Scientist: The surface our binder covers is a patch of helices and loops, where aromatic side chains lie among arginines. It belongs to a DUF934 domain-containing protein from Pseudomonadota, and the binder is a 68-residue minibinder.

The target sequence is MSVLIRDGRVVDNLWPLLPEEEGAAAPLPAAGRILLHLPRWLEESRNPQRAACGVWLQPHEDPELLVPDLPTLPVIALSFPVFTDGRAYSQARLLRQRHGFQGELRAVGDVLRDQLSAMARCGFDAFLLRADQSPEAALAALGGGPRPPWPRWP

The starting design is SRRRERRLRRLVMRAINIIIDAMEALDDLFREVPPESRESKERIDRMIEELEKLMFEVGEIYSEEMRR

Backbone model:
């Protein structure tokens, strides 16, 4: 079972990803708290239930497409298909440093404790650990504690 | 071997952290350049893009070596 770390603590706020093969036809859950792939997120722009959802970006997808929604997005998940893929680090820096995203920025996919310090430096504050990773070792790698709010860019 | 894999992973992460250091420094520089100095800001953005490409290349080297 994958473990979610946020703000230096293990948490149970998982926000599952709506499966893509079902996404085009499946209704959004009334309770929300799910992640949508970017194409589905864009399709749901007029659905009031989208306000309770987050968005999942693949590494090739452009975070600039989310800029109009950043003030209200609760969670953005950025994916690491393999731990060595560097594109999600860039996506995170763009969202935090250039656009001042204040919501949760979550690392998903091939997330190892070895990456957590680098991820945090790039603006990630939530980490869905790969199931074979020790939560205790991961917390130690982060050094603990919540981060200050990210600056806004003019 | 597992020992080789662990050593390679450490070197890859060291390289990634150094590249992130450079990106942080360039973001700081970008923030200090006035908005009207558009050529300088564009040059900084291109340098950041090159650092992104370097991170990708480091990852590709690791993937290739793990396939041997």
């Amino acid at each position: 079972m994958s473990v979610l770390i946020r703000d230096g603590r293990v948490v149970d706020n998982l926000w599952p990803l709506l499966p893509e093969e079902e996404g085009a036809a499946a209704p959004l859950p009334a309770a929300g708290r799910i992640l949508l792939h970017l194409p589905r997120w864009l399709e749901e722009s007029r659905n009031p239930q989208r306000a309770a959802c987050g968005v999942w970006l693949q590494p090739h997808e452009d975070p600039e497409l989310l800029v109009p929604d950043l003030p209200t997005l609760p969670v953005i998940a950025l994916s690491f298909p393999v731990f060595t893929d560097g594109r999600a680090y860039s996506q995170a820096r763009l969202l935090r440093q250039r656009h001042g995203f204040q919501g949760e920025l979550r690392a998903v996919g091939d997330v190892l404790r070895d990456q957590l310090s680098a991820m945090a430096r790039c603006g990630f504050d939530a980490f869905l650990l790969r199931a074979d990773q020790s939560p205790e070792a991961a917390l130690a790698a982060l050094g603990g504690g919540p981060r200050p709010p990210w600056p806004r860019w003019p | 071997s597992r020992r080789r894999e662990r050593r390679l992973r450490r070197l890859v992460m060291r390289a990634i952290n150094i590249i992130i250091d450079a990106m942080e420094a360039l973001d700081d520089l970008f923030r200090e350049v006035p908005p009207e100095s558009r050529e300088s800001k564009e040059r900084i953005d291109r340098m950041i893009e090159e650092l992104e490409k370097l991170m990708f290349e480091v990852g590709e080297i690791y993937s290739e070596e793990m396939r041997r």

How do they meet?

Colleague: Every structure and outcome here is computed, with no binding measurements behind it. Residues we name from 80 upward are the target's, and lower numbers are the binder's. Helix 1 of the binder runs from target F83 and D114 past A118 and R121 to R93 and W153. Helix 2 returns past R98 and S90 to T84. Each design is compared with the template, the best so far.

Scientist: What happens with I20Y and F30D, both in helix 1?

Colleague: They are predicted to destabilize the complex. I20 nestles against target A118, R121 and C122, whereas tyrosine reaches Y89 and keeps only A118, perhaps because it is too bulky. D30 trades contact with R98 and W153 for a salt bridge to R93.

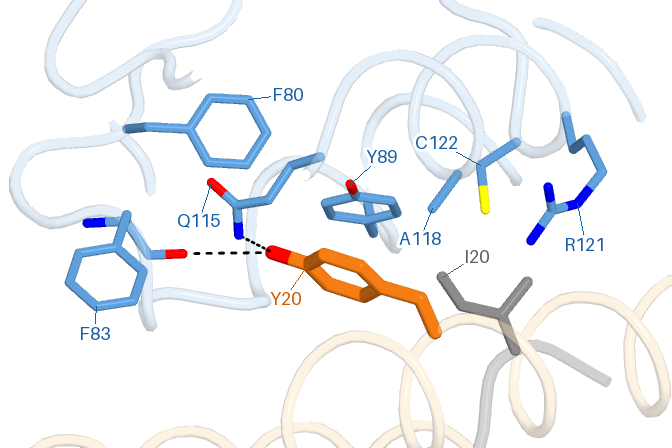
I20Y near target Y89, A118, R121 and C122, with the old side chain gray, the new one orange and target residues blue. The close-ups each come from a single predicted structure, whose polar contacts are dashed; only those that persist from model to model count as bonds in the text.

Scientist: And I16L with M23L?

Colleague: That is a predicted gain, and both enter the template. L16 only grazes target Y89, which isoleucine rested against, while L23 stays on R93. Binder E52 gains a salt bridge to R93, though D27 loses one to R98. Leucine favors helices, which may help, but the contacts give no clear explanation.

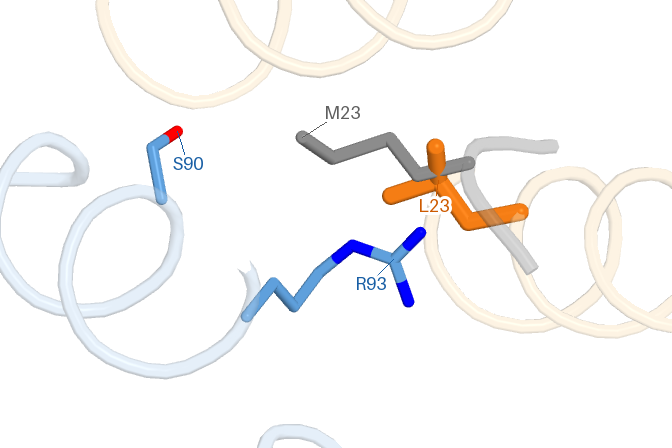
M23L beside target S90 and R93.

Scientist: What about V12D in helix 1 and I48V in helix 2?

Colleague: Predicted stability is essentially unchanged, so the template stays. Both positions are peripheral before and after: 12 brushes the target's loop around T84, and 48 brushes R93 and R98. The salt bridge to R98 passes from binder D45 to E49.

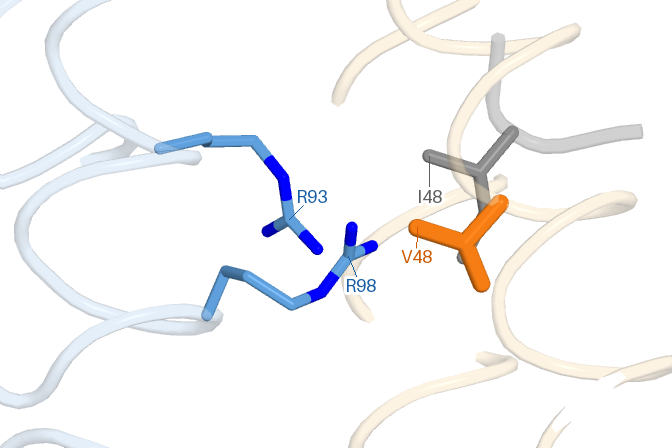
I48V with target R93 and R98.

Scientist: Suppose we make R9V and N17W in helix 1.

Colleague: The prediction is a loss, and the binder shifts position. Valine still touches target F83 but cannot form arginine's salt bridge to D114. Tryptophan lies against A118, giving up asparagine's hydrogen bond to R121. The added hydrophobic surface seems not to repay those polar links.

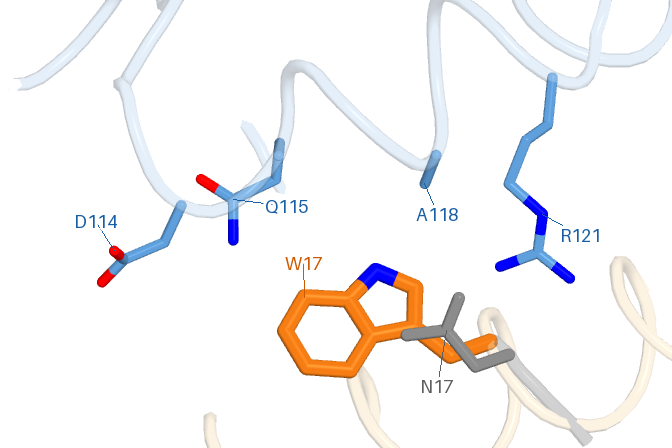
N17W among target D114, Q115, A118 and R121.

Scientist: How does D21I with E52Q fare?

Colleague: It is predicted to destabilize the complex. Each mutation removes a negative charge facing a target arginine. I21 merely leans on R121, and Q52 hydrogen-bonds to R93, where both originals made salt bridges. This suggests that the arginines prefer charged partners.

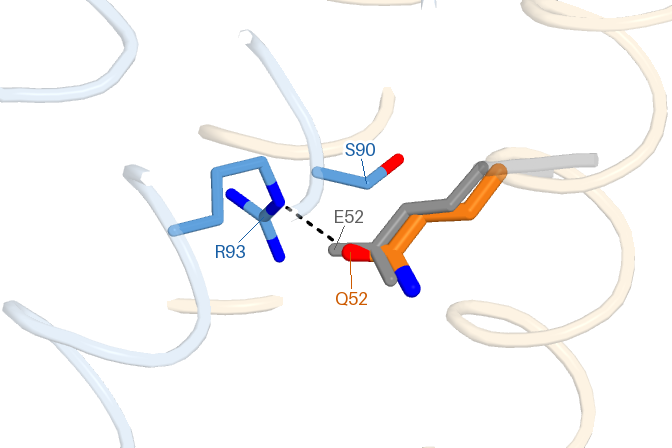
E52Q next to target S90 and R93.

Scientist: What comes of L23R and F56D?

Colleague: A large predicted loss, with no reliable placement of the binder, so the new contacts are unknown. In the template, L23 lies against target R93, and F56 in helix 2 against R87. An arginine at 23 could repel R93, but that is conjecture.

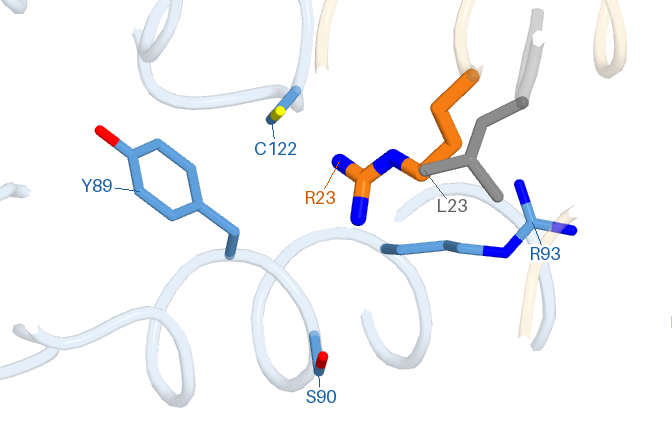
L23R with target Y89, S90, R93 and C122.

Scientist: And the aromatic pair D27Y and F30W?

Colleague: They are predicted to destabilize the complex greatly, and the pose moves. W30 adds target R98 to phenylalanine's contact with W153. Y27 touches R93 but cannot make aspartate's salt bridge, and binder L23 and E52 lose their links to R93 too. Disrupting that cluster is a plausible cause.

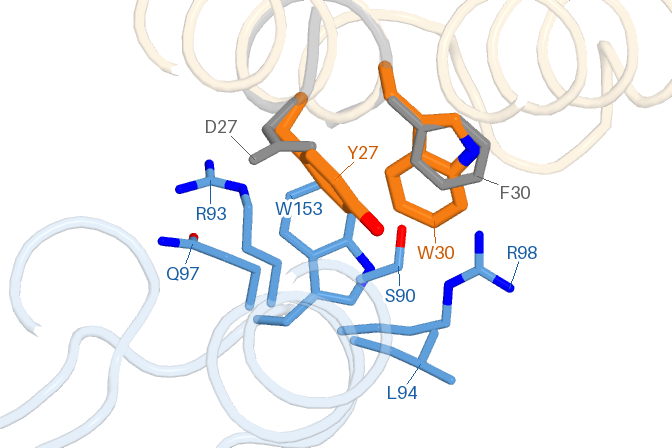
D27Y and F30W near target R93, Q97, R98 and W153, with the old binder laid onto the new pose.

Scientist: What do I20L and E52D do?

Colleague: They bring a predicted loss. Leucine meets the same target residues as isoleucine, and D52 still pairs with R93. Elsewhere, binder D27 and D45 lose their salt bridges to R93 and R98. Small changes in shape and reach may unsettle neighboring interactions.

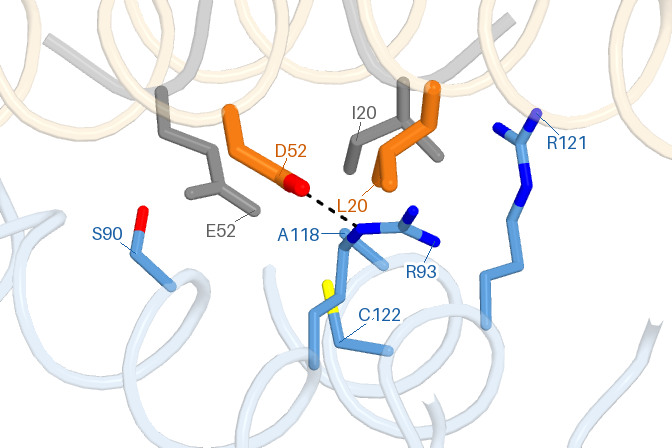
I20L and E52D with target S90, R93, A118, R121 and C122.

Scientist: Where do F30L and G59F take us?

Colleague: To a predicted gain, and both are carried forward. L30 gives up steady contact with target W153. In helix 2, G59 scarcely reaches T84, but phenylalanine spreads across F83, T84, G86 and Y89. Filling that space is the likelier benefit, although the mutations come together.

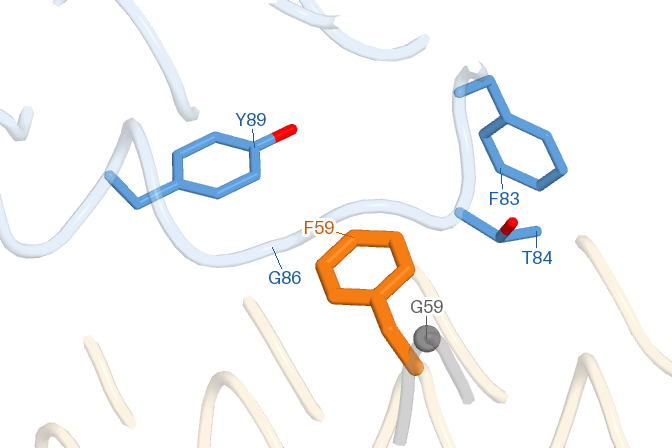
G59F beside target F83, T84, G86 and Y89.

Scientist: Then I48D with F59N?

Colleague: Here the predicted loss is large. D48 moves from a glancing contact to a salt bridge with target R93, and also touches W153. N59, however, retains only G86 from the surface phenylalanine covered. A small polar side chain probably leaves that patch poorly filled.

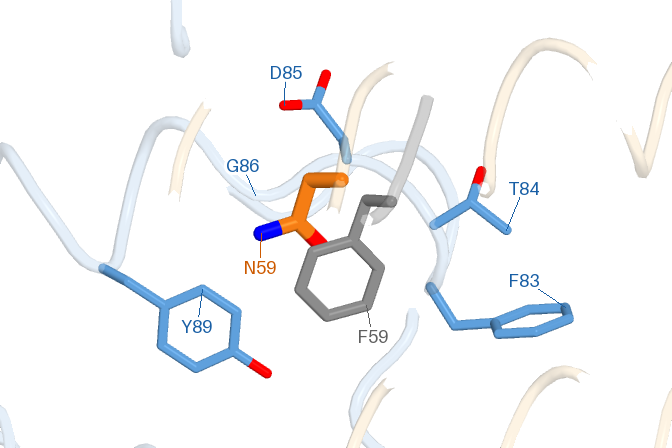
F59N with target F83, T84, D85, G86 and Y89.

Scientist: What is the effect of D27T and D45N?

Colleague: The pair is predicted to destabilize the complex. At 27, the salt bridge to target R93 becomes a hydrogen bond. At 45, in helix 2, the bridge to R98 disappears with no lasting contact in its place. Neutral polar groups again look like poor substitutes for acids.

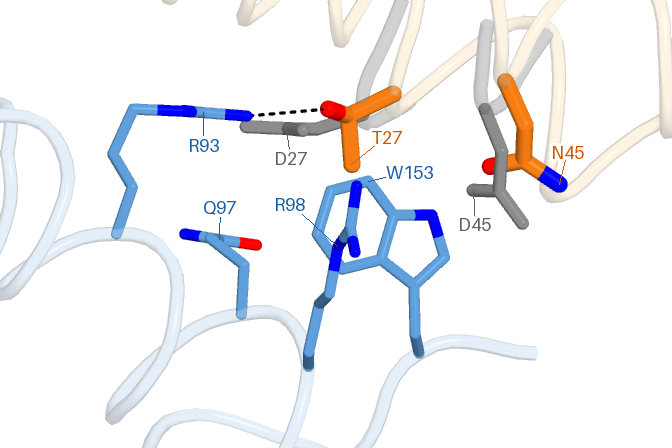
D27T and D45N near target R93, Q97, R98 and W153.

Scientist: How about L23K and E49I?

Colleague: A loss is predicted. Lysine hardly meets target R93, where leucine sat closely, and binder E52 loses its bridge to that arginine. I49 drops glutamate's faint contact with R98. As with arginine at 23, a positive charge may sit badly beside R93.

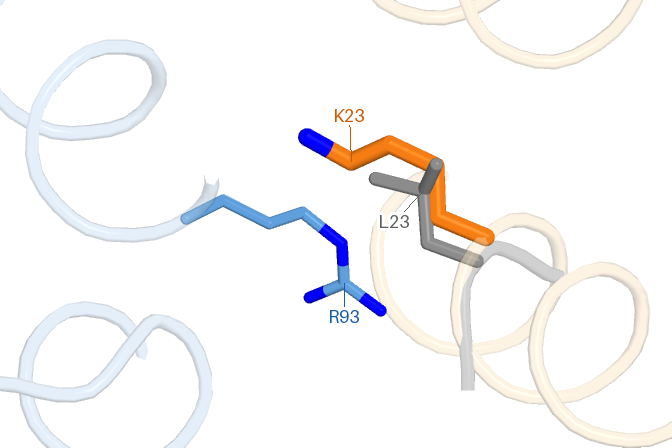
L23K beside target R93.

Scientist: And I48F with M55R, both in helix 2?

Colleague: They are predicted to destabilize the complex severely. Position 48 remains marginal. R55 keeps methionine's contact with target Y89 and adds hydrogen bonds to S90 and the G86 backbone, but brings positive charge close to R93. Repulsion may outweigh the new bonds.

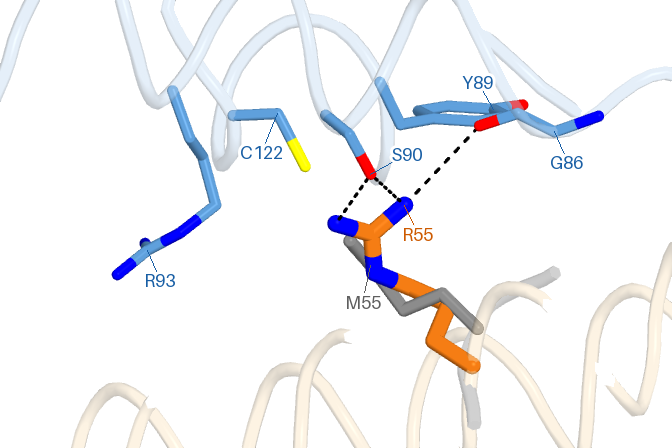
M55R among target G86, Y89, S90, R93 and C122.

Scientist: What if R9V is paired with D27N?

Colleague: That gives a large predicted loss. V9 touches target D114 without a salt bridge and leaves F83. N27 exchanges its bridge to R93 for contact with W153, and binder E52 also lets go of R93. Charge pairs vanish at both ends of the interface, which probably explains the result.

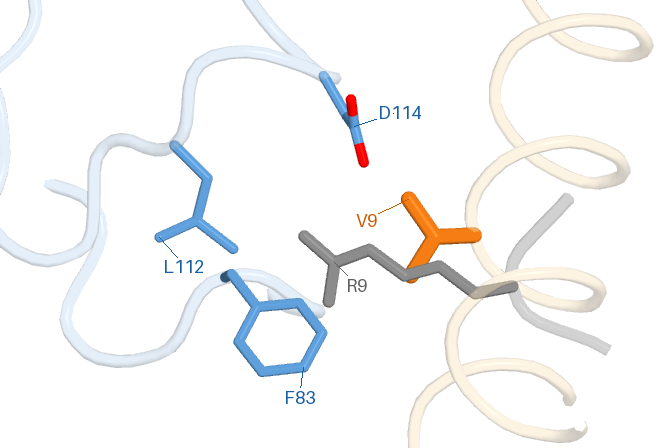
R9V with target F83, L112 and D114.

Scientist: What about E49K together with F56D?

Colleague: This design is predicted to stabilize the complex and becomes the template. D56 swaps phenylalanine's contact with target R87 for a hydrogen bond to S90. K49 lies against R98, which glutamate only skimmed, despite their like charges, so the contacts explain the gain only partly. F56D also accompanied L23R, pointing suspicion for that earlier loss toward the arginine.

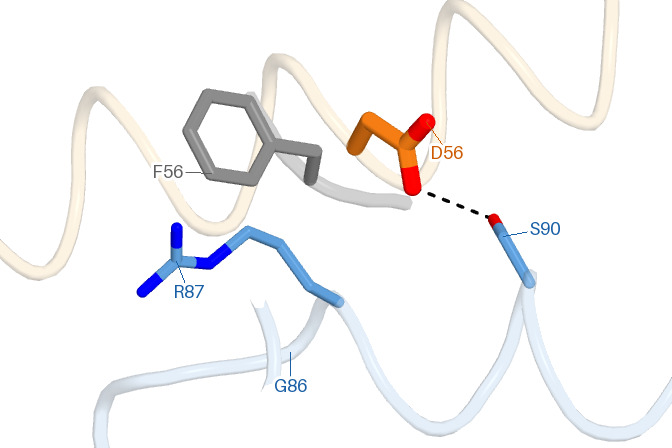
F56D near target G86, R87 and S90.

Scientist: How do I20M and F59W compare?

Colleague: The predicted loss is large, though both touch the same target residues as before. Nearby, binder R9, M13 and L16 lose contact with F83, Q115 and Y89, respectively. The larger ring or longer chain may crowd helix 1 out of place.

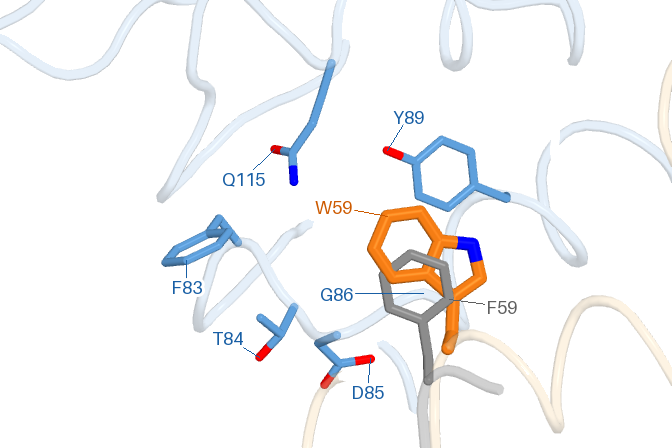
F59W with target F83, T84, G86, Y89 and Q115.

Scientist: And M13R with Y62I?

Colleague: A strong destabilization is predicted. M13 in helix 1 rests on target Q115, whereas arginine only brushes it and D114. In helix 2, I62 keeps T84 but loses tyrosine's contact with F83. Looser packing at this end is a reasonable inference, without singling out either mutation.

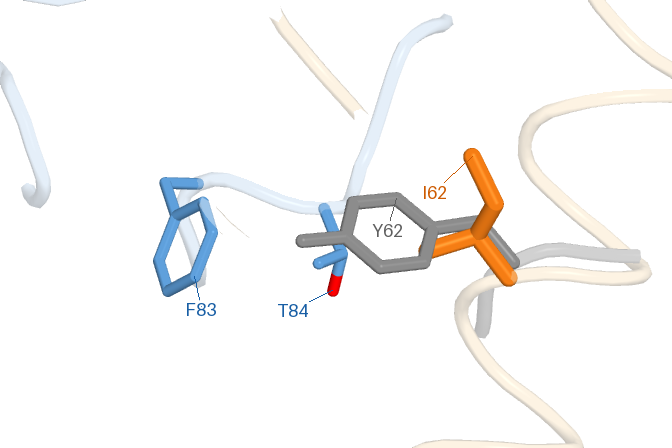
Y62I beside target F83 and T84.

Scientist: What follows from R9Y and L30Y?

Colleague: A predicted loss. Y9 stays against target F83 but forfeits the salt bridge to D114, as valine did. Y30 finds no stable partner, where leucine lightly touched W153 and P154. The missing charge at 9 is the more evident cost.

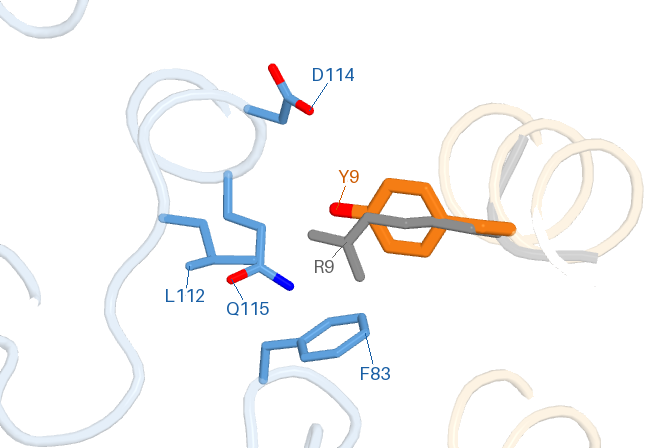
R9Y with target F83, L112, D114 and Q115.

Scientist: And D27E with F59I?

Colleague: They are predicted to destabilize the complex substantially. E27 preserves the bridge to target R93 but leaves Q97. I59 keeps G86 and Y89 while losing T84, and binder L16 comes away from Y89 and A118. Hydrophobicity alone may not replace the shape of a flat ring.

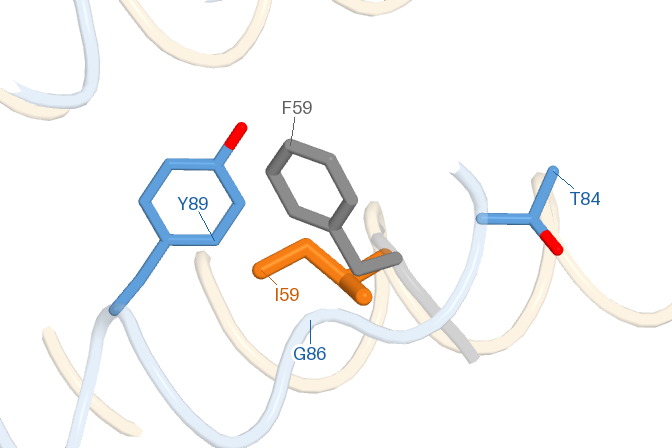
F59I near target T84, G86 and Y89, with the old binder laid onto the new pose.

Scientist: Which design is best overall?

Colleague: The one carrying I16L, M23L, F30L, E49K, F56D and G59F. It shows a large predicted gain over the start, with a confidently modelled interface.

Its sequence is SRRRERRLRRLVMRALNIIIDALEALDDLLREVPPESRESKERIDRMIKELEKLMDEVFEIYSEEMRR

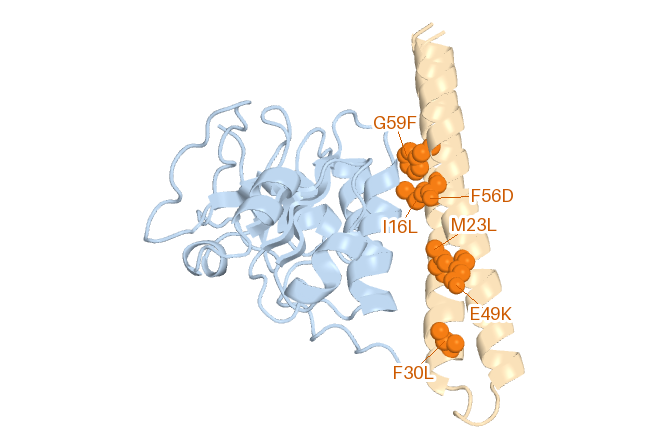
The whole final complex, with the target pale blue, the binder pale orange and side chains that differ from the start as orange spheres.

Scientist: So what does this target want from a binder?

Colleague: The predictions favor closely fitted hydrophobic side chains bordered by charge pairs, though paired mutations leave individual contributions uncertain. For packing, they favor F59 over target T84, G86 and Y89, with I20 against A118, R121 and C122, and L23 on R93. Binder M13, L16, M55 and Y62 extend that surface, while D56 offers a hydrogen bond to S90.

For charge, they favor R9 opposite target D114, and acids facing the arginines: D21 and E24 at R121, D27 and E52 at R93, and D45 at R98. They weigh against neutralizing the tested salt bridges, placing positive charge at 23 or 55 near R93, and changing the size or shape of the side chains at 20 and 59.